Substitutions in a nanobody designed against an Inovirus-type Gp2 protein

The target was an Inovirus-type Gp2 protein from Gammaproteobacteria.

Target sequence, possibly a single domain of the protein: MRYLTNSPYLNIDGQIWEVNTGSNQQYKICPKHMKAVINQLNAMCSYHKRVMVLFFNLSMPTYTENNSEISAFIGAVRSMLAREYSMKRFGYGWVREMEKAKQQHYHVALFLDGKQILYPDRILGLLESLWLAAGGSCLQRVEHCYYRIVDNDFQAQQQAIYRLSYQAKERGKGYRAKQAKDYSTSRLKSRHSSSP

Starting nanobody, numbered sequentially rather than by an antibody scheme: QVQLQESGGGLVQPGGSLRLSCAASGYTSGVALMNWVRQAPGEGREWVSGIFWNSGGSYYADSVKGRFTIARDNVKNTLYLLMDSLKSDDTAVYYCARTDFDRDTDDYFAYWGQGTQVTVSS

Predicted structure:
């Protein structure tokens, strides 16, 4: 069972976050999905004083029944980050767009060690090459594609989480896909494993 | 359980060629990413090449790009590495490895073969 809310605020483990439910609160957001994504951002912030949140979209050339290509892509990204950036830990969240009239799309956020990466242009090029190799059709660069969070700055976290809440918006209006999962996240544990 | 077996290694002169094979057995349905990784004497492991099983899309470390070709045979569940223009720096034990999508660990190669030795001597 999926709970949805159009409240512009979510209480996640005692912390209130502003989320994008639209100017008239017309969008419904899944709190379970937001909690999963926020926990991954918090886990990265627990290990690193500087975190980059990087956004991009991925397109498939056709509709597919499953998420095999993006799962393989995430595996290749792990290898690439270790090789190109000496980066052993990263977080992520993606959501699948289910509308039949458009090509299958994924909205992706990566949570990266901001000490190991300063600018998005090179990594976006590498990510695009990997996505094409995986069988994807393109990587779409988005406006304001990255956010830097330094020393757990609340304003920076809030800005990133507001942007992330678009990914937790209810999907699949008017068209039902078969049994593909709507979203996935990394499963990093926080450095201090029991924090509220 | 997935089992991987490499073969085709050996001794070769600089400028020579070899073809490595990796036979996969056990449950292999849904294999998404296969790799070659090498380890030279006294060195850490170095990723060489990977292939997306479904698309056939391949990618390479800069050190081997243009000289090595990764390929797969979906019918035989076999991974290949075609090595041309071999150099002494290519001397290593070569492993095939399947990428596991366990995203919370440092070890993303969950299944490894036993390796096959490639020696390039001048």
């Amino acid at each position: 069972m999926r709970y949805l809310t159009n409240s512009p605020y979510l209480n996640i483990d005692g912390q209130i976050w502003e989320v994008n439910t639209g100017s008239n609160q017309q969008y419904k957001i899944c709190p379970k999905h937001m909690k999963a994504v926020i926990n991954q951002l918090n886990a990265m912030c627990s290990y690193h004083k500087r975190v980059m949140v990087l956004f991009f979209n991925l397109s498939m050339p056709t509709y597919t029944e499953n998420n095999s290509e993006i799962s393989a892509f995430i595996g290749a990204v792990r290898s690439m980050l270790a090789r190109e950036y000496s980066m052993k830990r990263f977080g992520y969240g993606w959501v699948r767009e289910m509308e039949k009239a458009k090509q299958q799309h994924y909205h992706v956020a990566l949570f990266l060690d901001g000490k190991q990466i300063l600018y998005p242009d090179r990594i976006l090029g590498l990510l695009e090459s990997l996505w094409l190799a995986a069988g994807g059709s393109c990587l779409q660069r988005v406006e304001h594609c990255y956010y830097r969070i330094v020393d757990n700055d609340f304003q920076a976290q809030q800005q990133a989480i507001y942007r992330l809440s678009y990914q937790a918006k209810e999907r699949g209006k008017g068209y039902r896909a078969k049994q593909a999962k709507d979203y996935s996240t990394s499963r990093l544990k926080s450095r201090h494993s029991s924090s509220p | 359980q997935v089992q991987l077996q490499e073969s085709g290694g050996g001794l070769v002169q600089p400028g020579g060629s070899l073809r490595l094979s990796c036979a996969a057995s056990g449950y292999t349905s849904g294999v998404a990413l296969m790799n070659w990784v090498r380890q030279a004497p006294g060195e850490g492991r170095e990723w060489v090449s990977g292939i997306f099983w479904n698309s056939g899309g391949s990618y390479y470390a800069d050190s081997v790009k243009g000289r090595f070709t990764i390929a797969r045979d979906n019918v035989k569940n076999t991974l290949y590495l075609l090595m041309d223009s071999l150099k002494s720096d290519d001397t290593a034990v070569y492993y095939c490895a399947r990428t596991d999508f366990d995203r919370d660990t440092d070890d993303y190669f969950a299944y490894w073969g036993q390796g096959t030795q490639v020696t390039v001597s001048s």

All structures and binding effects described here were predicted by computation, and none was measured in a laboratory.

The first mutant carried T99V and R103E, both in CDR3. Relative to the starting design, they made the nanobody a far better predicted binder. Thr99 had only grazed the target's Gly75, and Val99 made no steady contact. The backbone of Arg103 had hydrogen-bonded to the target's Arg78, whereas that of Glu103 bonded to Lys181, in a target loop. The pose shifted, and the binder gained packing of Phe52 against Leu130, a salt bridge from Asp106 to Lys181 and a hydrogen bond from Tyr108 to the backbone of Ser71. Removing a positive charge plausibly helped CDR3 settle against this basic part of the target, although neither substitution was tested alone. Both were carried forward, and this mutant became the incumbent, the best design so far.

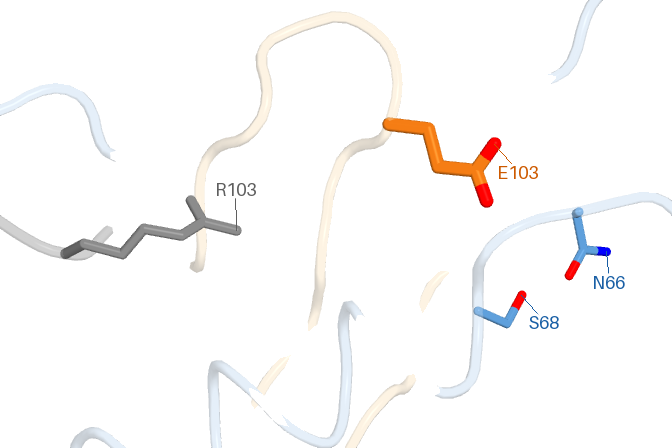
R103E near the target's Asn66 and Ser68, with the old binder laid onto the new pose, the old side chain in gray, the new one in orange and target residues in blue. Each close-up shows one of several predicted models, with close polar atoms joined by dashes; a bond that most other predictions lack is treated as absent in the text.

The next mutant paired F52I in CDR2 with D106W in CDR3. These substitutions severely compromised predicted affinity. The binder's Phe52 had covered a hydrophobic patch formed by Ala72, Phe73 and Ala76 on one helical stretch of the target and Leu130, Ala133 and Ala134 on another. Its Asp106 had formed salt bridges with the target's Lys181 and Arg187. The mutant could not be placed reliably, so its contacts were unknown. Losing either the broad aromatic ring or the negative charge could have been responsible.

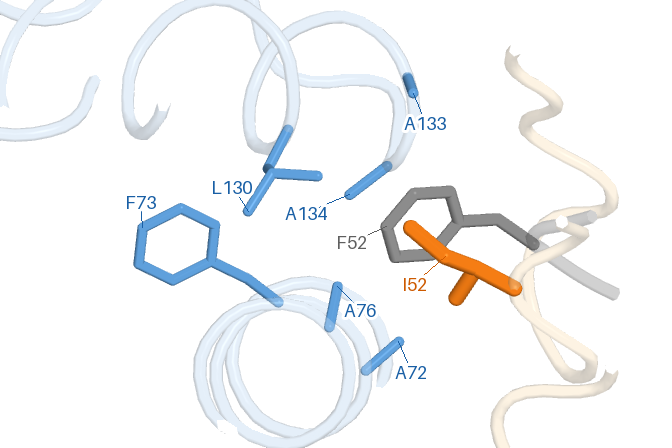
F52I with the target's Ala72, Phe73, Ala76, Leu130, Ala133 and Ala134.

A32W in CDR1 with Y59F in CDR2, set against the incumbent, came out far weaker in the prediction. Ala32 had rested on the target's Ala72, but the much larger Trp32 found no lasting partner. Phe59 kept the tyrosine's contact with the target's Leu130 and also reached Ala76. Elsewhere, the binder's Phe52 came away from Leu130, and its Tyr108 lost both packing and hydrogen bonding to Ser71. A tryptophan too bulky to sit against the helix might have disturbed these contacts, though a cost from Y59F could not be excluded.

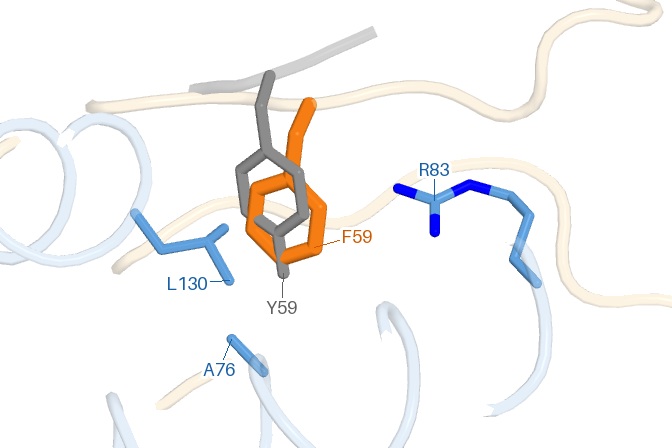
Y59F with the target's Ala76, Arg83 and Leu130.

When introduced into the incumbent, G57W in CDR2 and E103N in CDR3 greatly impaired predicted binding. Gly57 had lain just within reach of the target's Ala133, and Glu103 had made its backbone hydrogen bond to Lys181. No trustworthy pose emerged for the mutant. Glycine fits spaces and backbone shapes that tryptophan cannot, so crowding at position 57 was one possible cause, and the loss of charge at 103 was another.

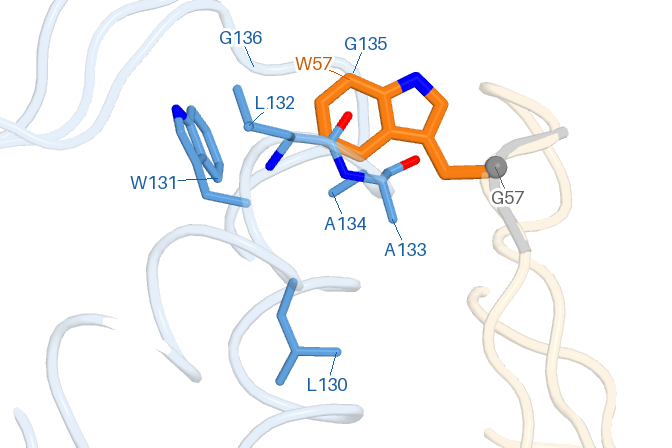
G57W beside target residues Leu130 to Gly136, with the mutant laid onto the earlier design's pose.

With N54H in CDR2 and Y108T in CDR3, the binder was predicted to hold the target far less firmly. Asn54 had merely brushed the target's Ser68, and His54 had no stable contact. Tyr108, however, had lain across the target's Ser71, Ile74 and Gly75 while hydrogen-bonding to the Ser71 backbone, and Thr108 scarcely reached Ser71. The binder's Phe52 also lost Leu130, and its Asp106 lost the salt bridge to Lys181. New packing by its Tyr59 on Ala76 and its Phe101 on Asn67 and Ser68 did not compensate. The contacts pointed toward position 108, since a helix is left exposed at a glycine and a large ring can cover that surface, but the two effects were not separated.

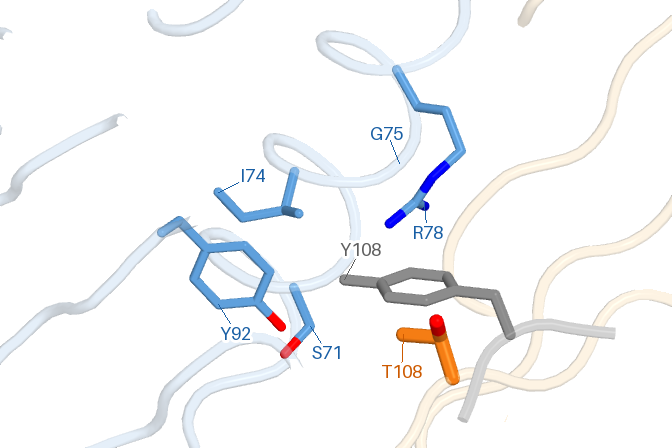
Y108T with the target's Ser71, Ile74, Gly75, Arg78 and Tyr92.

Relative to the incumbent, L33S in CDR1 and D106S in CDR3 made the nanobody a far poorer predicted binder. Leu33 had packed against the target's Gly75 and Ala76, and the short, polar Ser33 held neither. Ser106 hydrogen-bonded to the backbone of the target's Thr185 and leaned on Arg187, but it could not form the aspartate's salt bridges. The binder's Tyr59 gained Ala76, while its Phe52 lost Phe73 and Leu130 and its Asp62 came close to the like-charged Glu84 of the target. Both hydrophobic packing and charge pairing appeared to suffer.

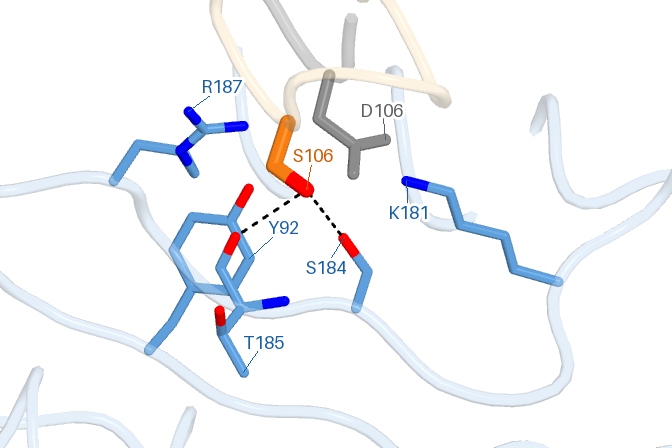
D106S with the target's Tyr92, Lys181, Ser184, Thr185 and Arg187.

The CDR2 substitutions F52L and S55D sharply reduced predicted affinity. Phe52 had occupied the hydrophobic patch, and Ser55 had hydrogen-bonded to the backbone of the target's Ala133 at its edge. The modelled complex was too uncertain to show new contacts. Leucine, like isoleucine earlier, may have been unable to replace the ring, although each came with a second change. Aspartate also normally cannot donate a side-chain hydrogen bond, which would make it a poor partner for a backbone carbonyl.

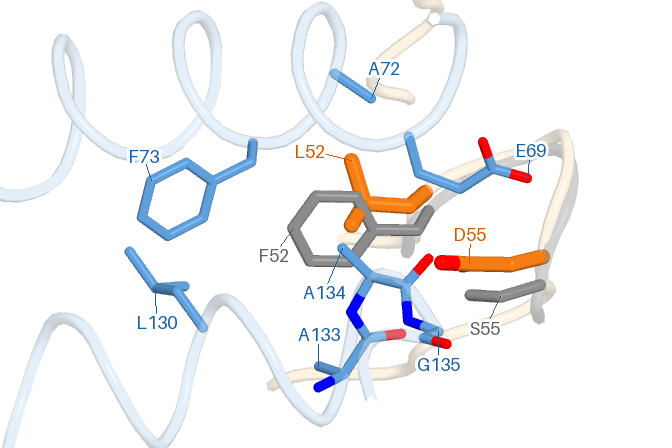
F52L and S55D near the target's Glu69, Ala72, Phe73, Leu130, Ala133 and Ala134, with the mutant laid onto the earlier design's pose.

L33F in CDR1 with G57K in CDR2, compared with the incumbent, was computed to be far weaker. Leu33 had fitted against the target's Gly75 and Ala76, and Gly57 had lightly touched Ala133. Again there was no dependable pose to explain the result. Such small target residues allow a close approach, which may have left too little room for a rigid ring at 33 or a long, charged side chain at 57.

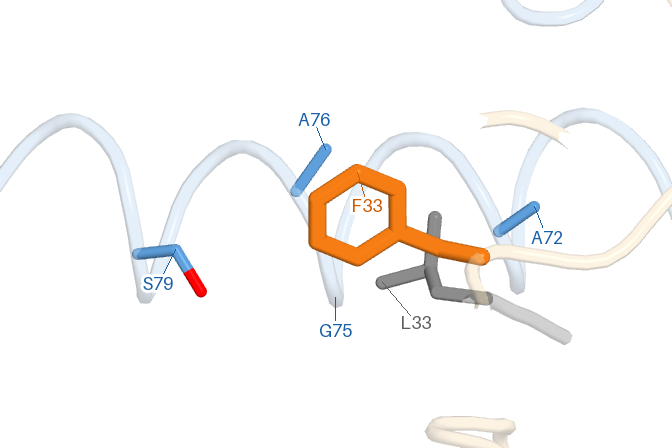
L33F with the target's Ala72, Gly75, Ala76 and Ser79.

When placed in the incumbent's CDR3, F101W and Y108M impaired predicted binding. Trp101 sat against the target's Ser71 as Phe101 had, so the larger ring gained no new partner. Met108 still covered the target's Gly75 but gave up the packing on Ser71 and Ile74 and the hydrogen bond to the Ser71 backbone. The setback was smaller than in the mutant containing Thr108, perhaps because methionine preserved some packing, though the accompanying substitutions differed.

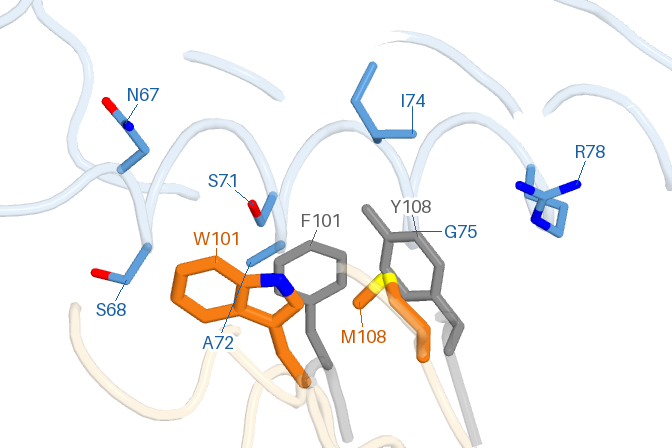
Y108M and F101W with the target's Asn67, Ser68, Ser71, Ala72, Ile74, Gly75 and Arg78.

With S55G and Y59R, both in CDR2, the modelled binder held the target far less firmly. Gly55 lost the serine's hydrogen bond to the backbone of the target's Ala133 and made no other steady contact. Tyr59 had packed against the target's Leu130, whereas Arg59 formed a salt bridge with Glu69 in a different pose. The substitutions probably released CDR2 from its seat around Leu130 and Ala133, and the new charge pair did not make up for it.

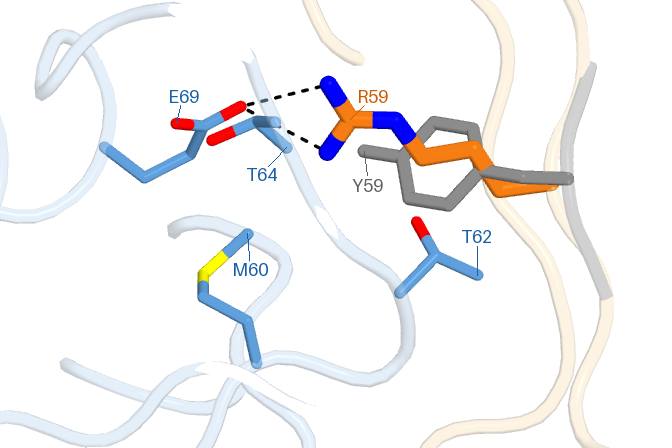
Y59R near the target's Met60, Thr62, Thr64 and Glu69, with the old binder laid onto the new pose.

Relative to the incumbent, L33P in CDR1 and the reversion E103R in CDR3 gave a far poorer predicted binder. Pro33 touched the target's Ala72 instead of Gly75 and Ala76, and Arg103 lost the backbone bond to Lys181 without finding another partner. The pose shifted, undoing the first mutant's gains: the binder's Phe52 left Leu130, its Asp106 no longer paired with Lys181, and its Tyr108 lost the hydrogen bond to Ser71. Because Val99 was still present, this suggested that arginine at 103 disfavored the incumbent's pose, though the proline could also have moved the binder.

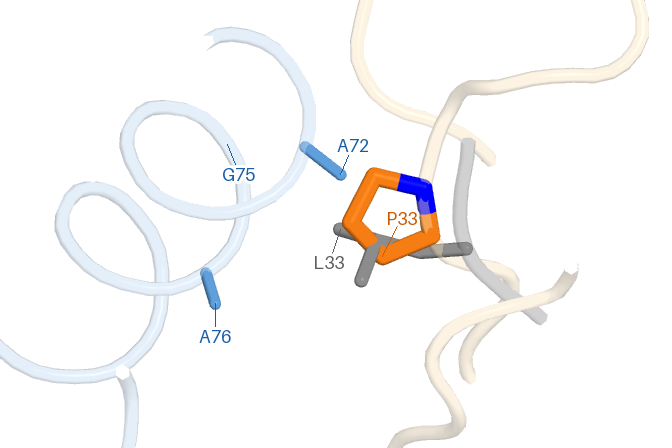
L33P with the target's Ala72, Gly75 and Ala76.

The substitutions S55W in CDR2 and E103Y in CDR3 heavily compromised computed affinity. Trp55 lay against the target's Ala134 and Gly135 in place of the serine's hydrogen bond to Ala133. Tyr103 packed against the target's Ser68 in place of the backbone bond to Lys181, and the binder's Tyr108 slipped off Ile74. Both new rings found something to touch, but that packing was apparently worth less than the interactions it replaced.

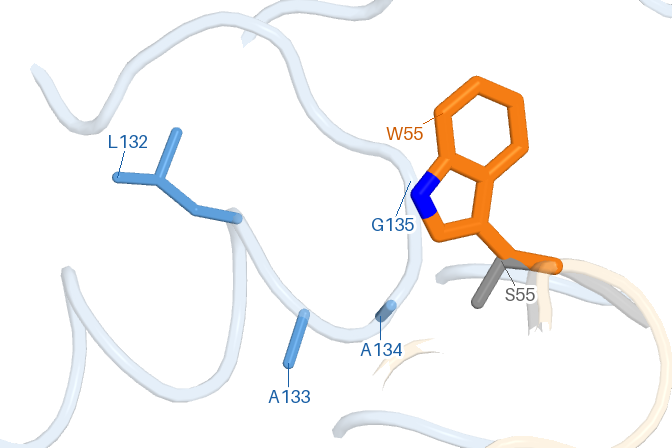
S55W with the target's Leu132, Ala133, Ala134 and Gly135.

Y59Q in CDR2 with F101H in CDR3, set against the incumbent, was predicted to be about equivalent. Gln59 kept the packing on the target's Leu130, added Ala133 and hydrogen-bonded to the side chain and backbone of Ser129. Where Phe101 had simply rested on the target's Ser71, His101 hydrogen-bonded to Ser71 and Tyr92 and packed against Ile74 and Gly75. The binder's Asp104 took over the Lys181 salt bridge from Asp106 and gained a backbone hydrogen bond to Arg187, while Asp106 bonded to the target's Tyr92. Against this, the binder's Leu33 lost Gly75 and its Phe52 lost Phe73. The lost packing, and the cost of taking polar groups out of water, may have cancelled the gains. The incumbent was kept.

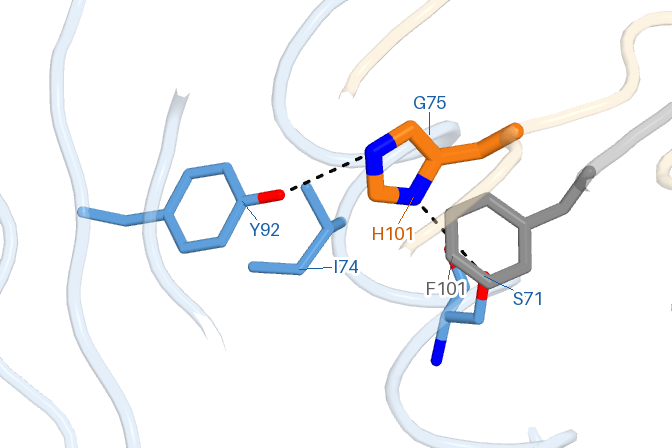
F101H with the target's Ser71, Ile74, Gly75 and Tyr92.

When introduced together into CDR3, F101Y and Y108F weakened predicted binding. In effect, they moved a hydroxyl group from one ring to the other. Tyr101 only packed against the target's Ser71, as phenylalanine had. Phe108 retained the target's Gly75 but lost Ile74 and Ser71, including the hydrogen bond, and the binder's Asp106 lost its salt bridge to Lys181. The resemblance to Met108 suggested that the Tyr108 hydroxyl helped seat the ring, although both mutants also changed position 101.

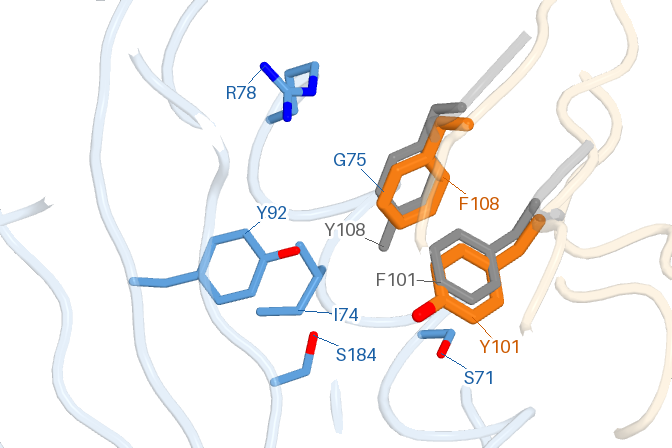
Y108F and F101Y with the target's Ser71, Ile74, Gly75, Arg78, Tyr92 and Ser184.

With L33S in CDR1 and E103W in CDR3, the binder was expected to hold the target far less firmly. The substitutions removed the leucine that had covered the target's Gly75 and Ala76 and the glutamate whose backbone had bonded to Lys181. The prediction settled on no convincing arrangement, so the cause stayed uncertain, but the result agreed with the earlier mutants that had replaced either residue.

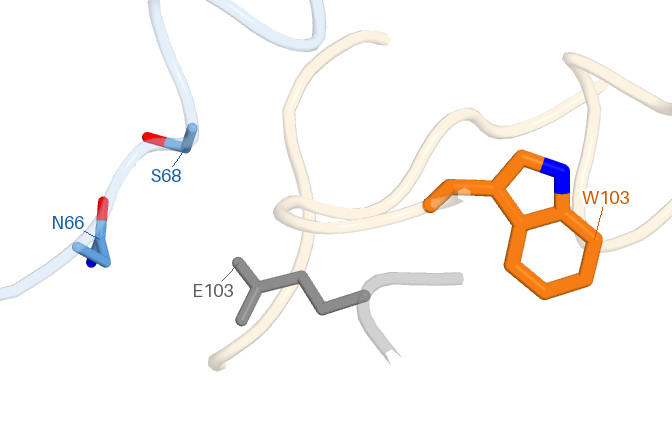
E103W with the target's Asn66 and Ser68.

Relative to the incumbent, N54K in CDR2 and D106E in CDR3 made the nanobody a better predicted binder. Asn54 had hardly reached the target's Ser68, whereas Lys54 hydrogen-bonded to it, packed against Glu69 and formed a salt bridge with that glutamate. Length and a full positive charge plausibly let lysine do what histidine had not. Glu106 exchanged the aspartate's salt bridges for packing on the target's Lys181, a hydrogen bond to Ser184 in a strand, and a bond from its own backbone to Arg187. The binder's Asp107 picked up a salt bridge with Arg187, so CDR3 still paired an acid with this basic region. Either substitution could have supplied the gain, and both were kept.

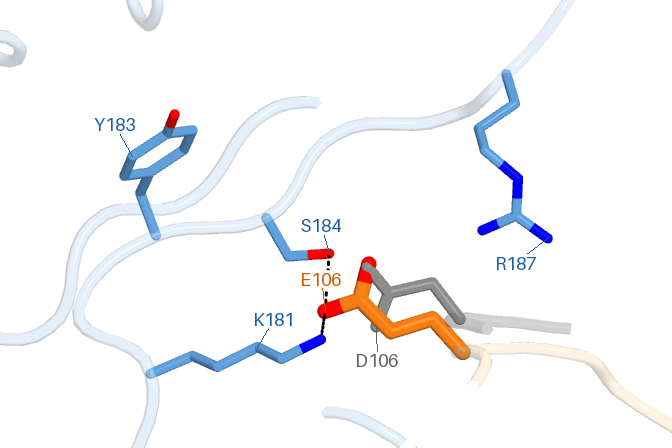
D106E with the target's Lys181, Tyr183, Ser184 and Arg187.

The best design overall therefore carried N54K, T99V, R103E and D106E. It was predicted to bind far better than the starting nanobody, and its interface was modelled with confidence.

Final sequence: QVQLQESGGGLVQPGGSLRLSCAASGYTSGVALMNWVRQAPGEGREWVSGIFWKSGGSYYADSVKGRFTIARDNVKNTLYLLMDSLKSDDTAVYYCARVDFDEDTEDYFAYWGQGTQVTVSS

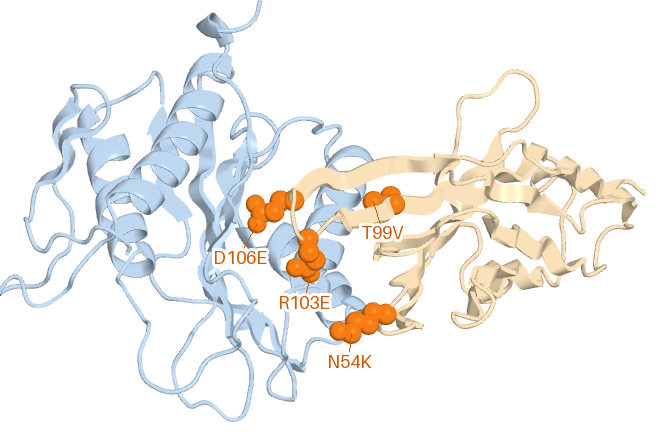
The whole final complex, with the target in pale blue, the binder in pale orange and the side chains that differ from the start as orange spheres.

The predictions favored a binder that laid closely fitting hydrophobic side chains on the target's helices. The binder's Phe52 spanned the patch of Ala72, Phe73, Ala76, Leu130, Ala133 and Ala134. Around it, the binder placed a small Ala32 on Ala72, an aliphatic Leu33 on Gly75 and Ala76, Tyr59 on Leu130 and the unvaried framework residue Trp47 on Arg83. Hydroxyl-bearing side chains were preferred at binder positions 55 and 108, where serine and tyrosine bonded to the target's backbone at Ala133 and Ser71. Positions 59 and 101 allowed some freedom, accepting glutamine and histidine as a pair.

Beyond this core, the predictions favored complementary charge: a lysine at binder position 54 facing the target's Glu69, and an acidic CDR3, with Glu103, Glu106 and Asp107, toward its Lys181 and Arg187. They disfavored mutants with bulky residues at binder positions 32, 55 or 57, an aliphatic residue at 52, arginine at 59, no acid at 103 or 106, or any tested replacement of Leu33, Ser55 or Tyr108. Because every mutant changed two residues, each of these single-position preferences remained an inference.